Engineer: The target is a carrier domain-containing protein from a Bacteroidota bacterium, possibly just one domain of it.

Target sequence: MDKREIREFVVGLLKEKLLLFDISGDELNDKFDLVKSGLLDSMAFIDLIAETEEKYEIEIDFEKLADSPGFSTMGGLISFIINA

Starting minibinder sequence: SRKEKIKEEVEKVKRRIKEVKQKVLNSGEYKTPEEKVEAMREKGFEAVDEQLEEFAKENPDDKDLVKKLEIHFLKVKVKFVKELKKLLEQ

In silico complex, binder last:
């Protein structure tokens, strides 16, 4: 799996929310936190996880996710997808 | 045992979600499939959160067990979202 392809997929899922919040693609760097920023509530983050698991046919390890600081950042999420 | 407590709570929350789905389907309040699915999602997530809160109140001295249940409930939520997506594809 390619980091760039995964990023493009995630950004595509967020497209409507990014427009609503007036957030540019340049602002979605690896340190951008999808939940703490207010872009996604917990329900929307679960939706993102579910879409990701279906796309890449993976199961994300929630014990590791919950124990990782920055798990809801762009960089953290991409790392979990790659290492799943 | 701790594993049996978690298994029991997971089965309970799955039953609560099924009841939520039936209540939404039997309600005359929701007109489109999209409205029904959104109501199921919101009420289902609420039911999961309520049960976790109830379990936490019943087990105030074992925060580690509550955290483990929370993780299992996250898996339940993800599976539920996937099921709802399939309903819209029909």
């Amino acid at each position: 799996m390619d980091k760039r392809e995964i990023r493009e997929f995630v950004v595509g899922l967020l497209k409507e929310k990014l427009l609503l919040f007036d957030i540019s693609g340049d602002e979605l760097n690896d340190k951008f936190d999808l939940v703490k920023s207010g872009l996604l509530d917990s329900m929307a983050f679960i939706d993102l996880i579910a879409e990701t698991e279906e796309k890449y046919e993976i199961e994300i390890d929630f014990e590791k996710l919950a124990d990782s600081p920055g798990f809801s950042t762009m960089g953290g999420l991409i790392s979990f997808i790659i290492n799943a | 045992s701790r594993k049996e407590k978690i298994k029991e709570e997971v089965e309970k929350v799955k039953r609560r979600i099924k009841e939520v789905k039936q209540k939404v389907l039997n309600s005359g309040e929701y007109k489109t499939p999209e409205e029904k699915v959104e109501a199921m999602r919101e009420k289902g997530f609420e039911a999961v959160d309520e049960q976790l809160e109830e379990f936490a109140k019943e087990n105030p001295d074992d925060k580690d067990l509550v955290k483990k249940l929370e993780i299992h409930f996250l898996k339940v939520k993800v599976k539920f979202v996937k099921e709802l997506k399939k309903l819209l594809e029909q």

Analyst: Every structure and outcome here is computed rather than measured, with each effect coming from a comparison of predicted interfaces.

Engineer: Would you expect the binder change L74A to destabilise the complex?

Analyst: No, stability likely stays about the same. L74, on the binder's third helix, rests against target F62, and the smaller alanine still reaches that ring. The extra bulk seems dispensable here. The starting design remains the running best.

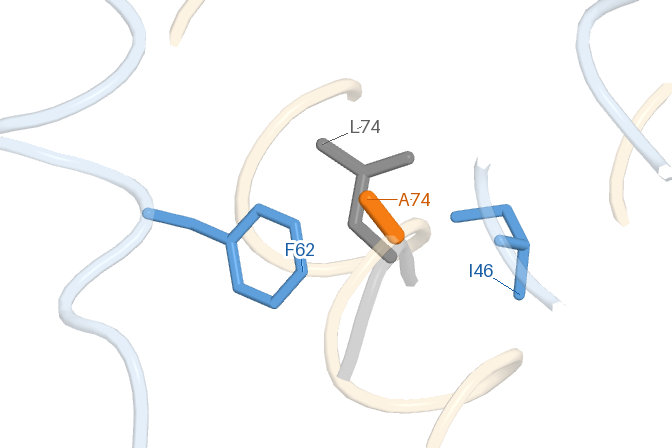
L74A beside target I46 and F62, with the old side chain in gray, the new one in orange and target residues in blue. Throughout, dashed lines are the polar contacts of just the one model drawn; the text goes by what most predictions agree on, which may be fewer bonds.

Engineer: Is the K85R variant a gain or a loss for binding?

Analyst: Seemingly neither. K85, on the third helix, forms salt bridges with target E51 and E54. Arginine keeps them and also lies against E51, so either positive side chain appears to suit this acidic patch. The running best keeps lysine.

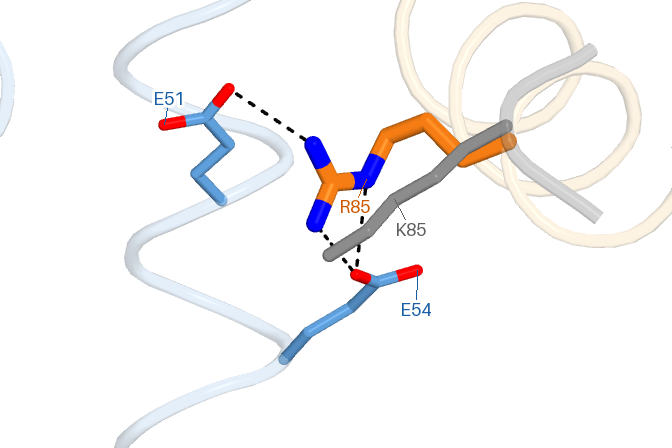
K85R with target E51 and E54.

Engineer: Tell me whether R41K affects how the binder binds the target.

Analyst: It seems to: predicted binding improves. On the binder's second helix, arginine and lysine both lean on target M43 and form a salt bridge with target D47. The contacts don't explain the gain, but R41K is carried forward in the new running best.

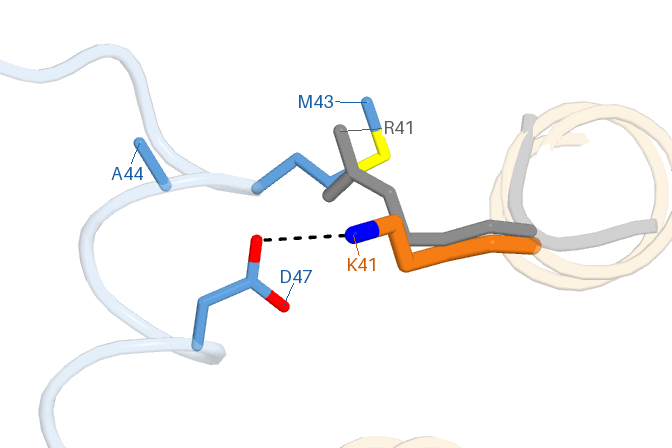
R41K with target M43, A44 and D47.

Engineer: Would you expect F45L/K75R/K77L to destabilise the complex?

Analyst: No, the complex is likely stabilised, and this variant becomes the running best. On the third helix, K75 simply lay against target F62. R75 keeps that contact and adds a salt bridge to target E53, packing against E59 and a hydrogen bond to the backbone of I60. Nearby, binder K77 only grazed target I46, whereas leucine settles against that hydrophobic side chain.

On the second helix, F45L keeps target M43 but gives up I46, which binder V78 also loses. The new contacts plausibly outweigh those losses, though this variant alone cannot credit any single change.

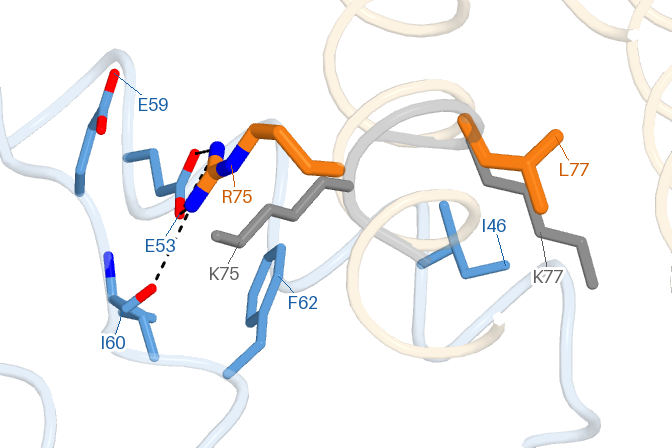
K75R and K77L with target I46, E53, E59, I60 and F62.

Engineer: In your view, is R75Q a gain or a loss?

Analyst: Seemingly a loss. Glutamine still touches target F62, but the links to target E53, E59 and I60 disappear. It is neutral, so it cannot form the salt bridge, and it may be too short to reach the backbone. The running best keeps R75.

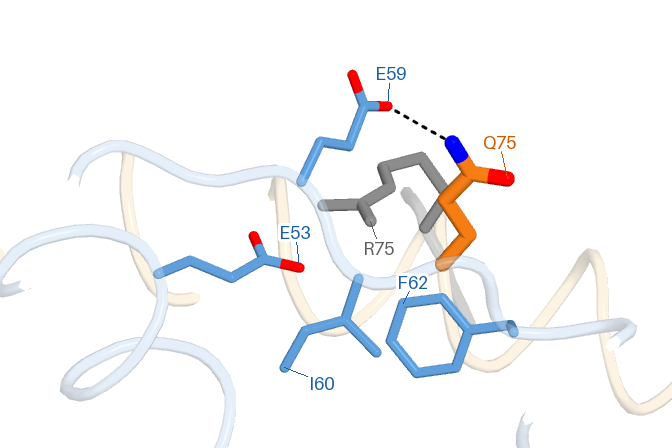
R75Q with target E53, E59, I60 and F62.

Engineer: Tell me whether V78N affects binding.

Analyst: It seems to: predicted binding weakens sharply. V78, on the third helix, nestles among target I49, A50 and F62. With asparagine, the binder is modelled in a different pose, where the new side chain touches target I46 and hydrogen bonds to D47. A polar amide probably fits poorly in the hydrophobic patch that valine covers. V78 stays.

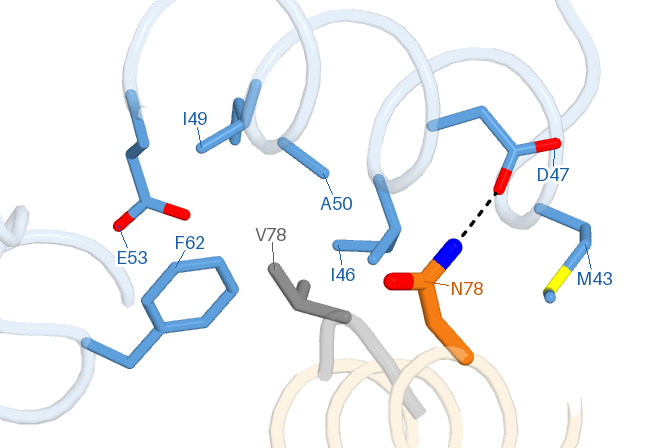
V78N with target I46, D47, I49, A50 and F62 among the surrounding residues.

Engineer: Would you expect I71L to destabilise the complex?

Analyst: No, stability is likely much the same. I71, on the third helix, sits against target F62 and E63. Leucine, similarly sized and hydrophobic, keeps those contacts and also reaches target A66 without evident benefit. The running best is unchanged.

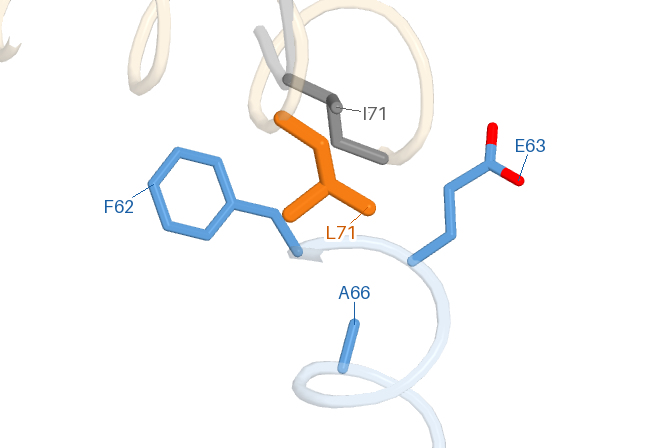
I71L with target F62, E63 and A66.

Engineer: Does L77M come out as a gain or a loss?

Analyst: Seemingly a wash. Methionine covers target I46 as leucine does, while elsewhere binder K85 stops packing against target E51. Either hydrophobic side chain appears adequate at this position, and L77 stays.

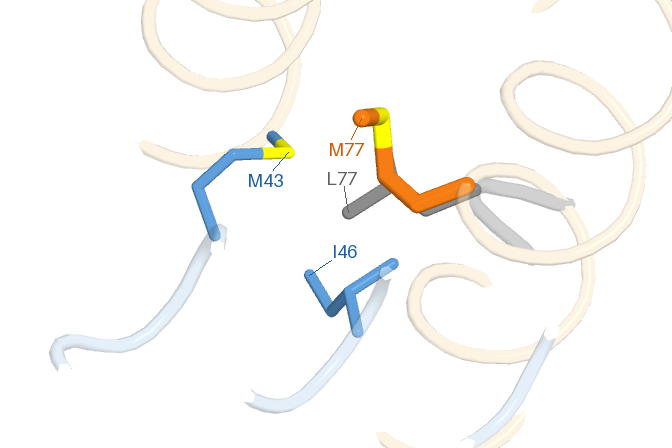
L77M with target M43 and I46.

Engineer: Tell me whether R75Y affects how the binder binds.

Analyst: It seems to: predicted binding is far weaker. The variant cannot be placed reliably on the target, so its contacts are unknown. A rigid, neutral ring presumably cannot reproduce arginine's bonds to target E53 and the I60 backbone. The running best keeps R75.

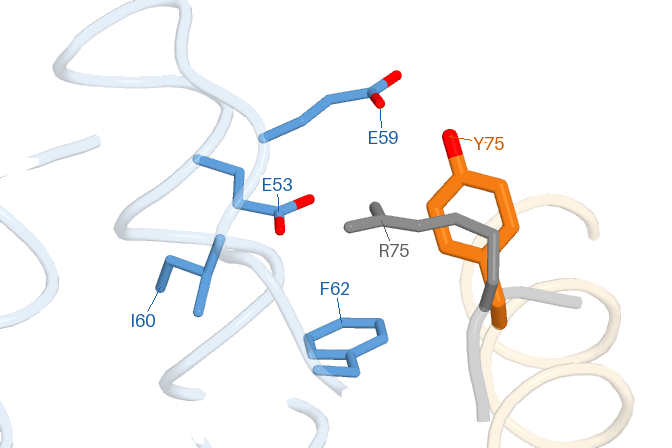
R75Y laid onto the earlier design's pose, with target E53, E59, I60 and F62.

Engineer: Would you expect R75E to destabilise the complex?

Analyst: Yes, the complex is likely destabilised. Glutamate retains only target F62 from arginine's partners, and its negative charge is probably unwelcome near target E53 and E59. Other contacts shift too: binder V78 gains target I46, while binder I71, V81 and K85 lose their packing against target E63, A50 and E51, respectively. The change is dropped.

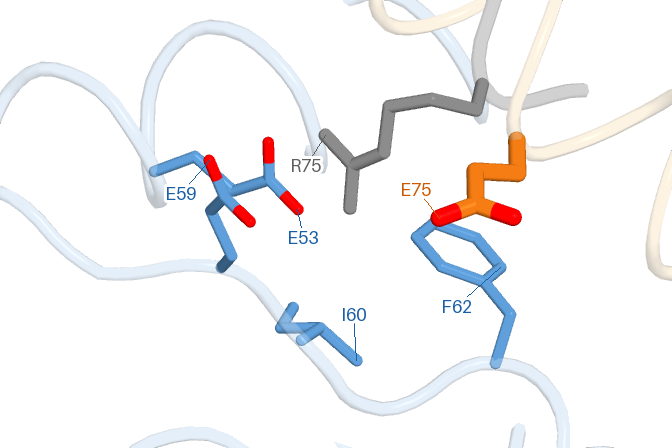
R75E with target E53, E59, I60 and F62.

Engineer: Is Q22E a gain or a loss for binding?

Analyst: Seemingly neither. Position 22 is on the binder's first helix, and neither glutamine nor glutamate makes lasting contact with the target, which may be why the added charge matters little. The running best keeps Q22.

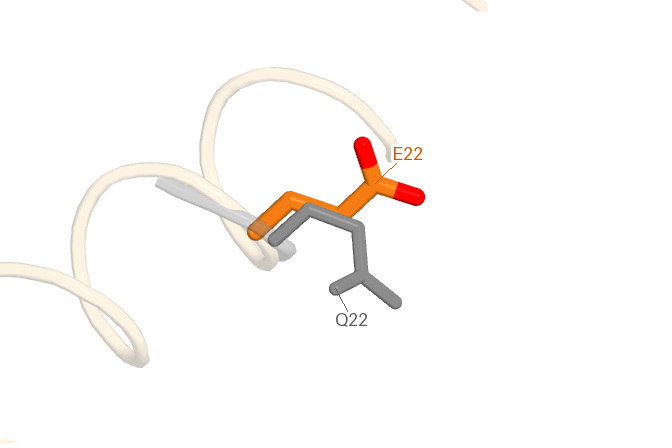
Q22E, with no target residue near enough to draw.

Engineer: Tell me whether R75K affects binding.

Analyst: It seems to: predicted binding weakens greatly, so R75 stays. Lysine touches target F62 but, despite its positive charge, loses the links to target E53, E59 and I60. This reverses one part of F45L/K75R/K77L, showing that arginine matters in the predictions when L45 and L77 are present.

I infer that arginine's reach and its broad, hydrogen-bonding guanidinium group count for more than charge alone. The contacts don't explain why lysine fares worse than glutamine or glutamate.

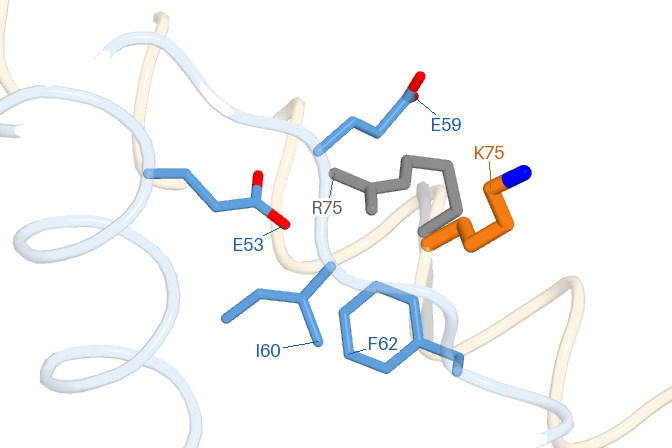
R75K with target E53, E59, I60 and F62.

Engineer: Would you expect G44A to destabilise the complex?

Analyst: No, stability likely stays about level. Neither residue at this second-helix position touches the target consistently. Alanine generally favors a helix more than glycine does, but no benefit shows here, and the running best keeps G44.

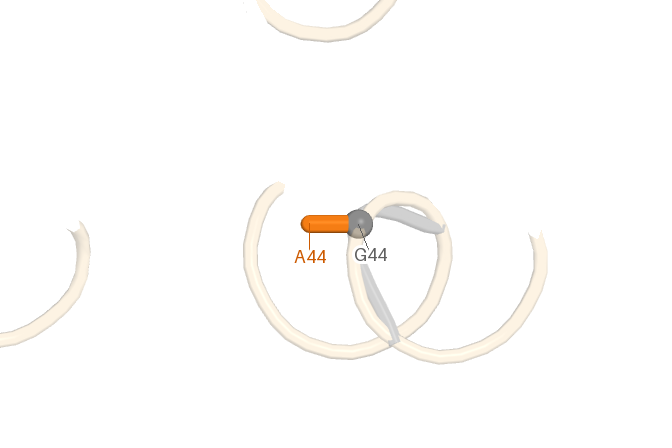
G44A, with no target residue near enough to draw.

Engineer: In your view, is V81S a gain or a loss?

Analyst: Seemingly a gain. V81, on the third helix, rests on target A50, whereas serine hydrogen bonds to target D47. Elsewhere, binder L45 loses touch with target M43. A small hydroxyl group suits a neighbouring carboxylate, and that bond may more than repay the lost packing. V81S joins the running best.

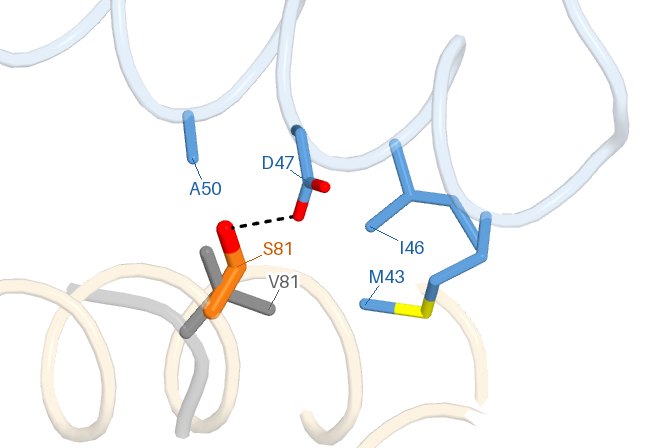
V81S with target M43, I46, D47 and A50.

Engineer: Tell me whether K82E affects how the binder binds.

Analyst: It seems to: predicted binding falls steeply. K82, on the third helix, lies along target A50 and E54 and forms a salt bridge with E53. Glutamate loses these contacts and puts a negative charge close to E53, probably turning attraction into repulsion. K82 stays.

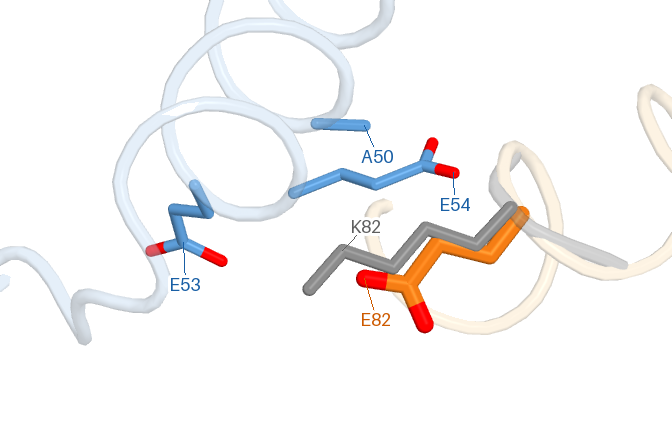
K82E with target A50, E53 and E54.

Engineer: With S81 now in the binder, would you expect G44A to destabilise the complex?

Analyst: No, stability again likely stays about the same. Binder position 44 still has no persistent target contact as either glycine or alanine, and the change is not carried forward.

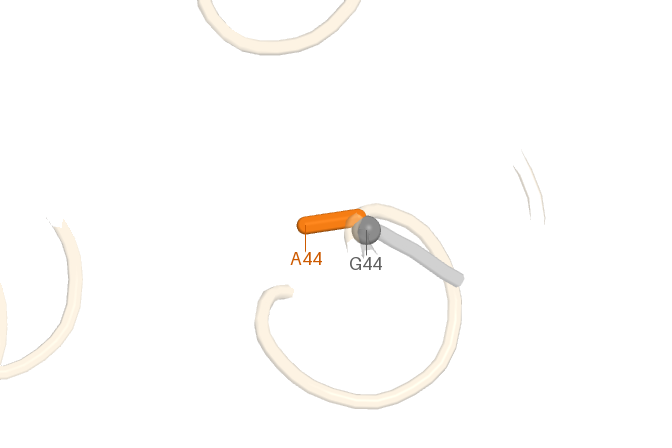
G44A, with no target residue close enough to be shown.

Engineer: Which design is best overall?

Analyst: The one carrying R41K/F45L/K75R/K77L/V81S. It is predicted to bind far better than the starting design, and its interface is modelled with confidence.

Final sequence: SRKEKIKEEVEKVKRRIKEVKQKVLNSGEYKTPEEKVEAMKEKGLEAVDEQLEEFAKENPDDKDLVKKLEIHFLRVLVKFSKELKKLLEQ

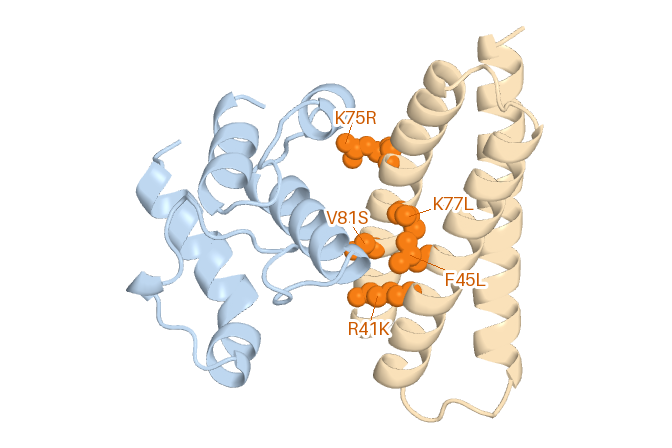
The whole final complex, with the target in pale blue, the binder in pale orange and the side chains that differ from the start as orange spheres.

Engineer: What does this target want from a binder?

Analyst: The predictions favor a third helix that covers the target's hydrophobic patch and pairs with the acidic residues around it. Binder V78 sits on target I49, A50 and F62, flanked by binder I71, L74 and L77, which between them cover target F62 and I46. These flanking positions tolerate the nonpolar changes I71L, L74A and L77M.

Around that patch, the predictions favor arginine specifically at binder position 75, reaching target E53 and the I60 backbone, and serine at 81, bonding to target D47. They also favor binder K82 against target E53, and either lysine or arginine at binder position 85 against target E51 and E54. On the second helix, lysine is preferred to arginine at 41, beside target M43 and D47.

The changes to avoid, by these predictions, are a polar amide at binder position 78, a negative charge at 82, and replacing R75 with glutamine, glutamate, tyrosine or even lysine.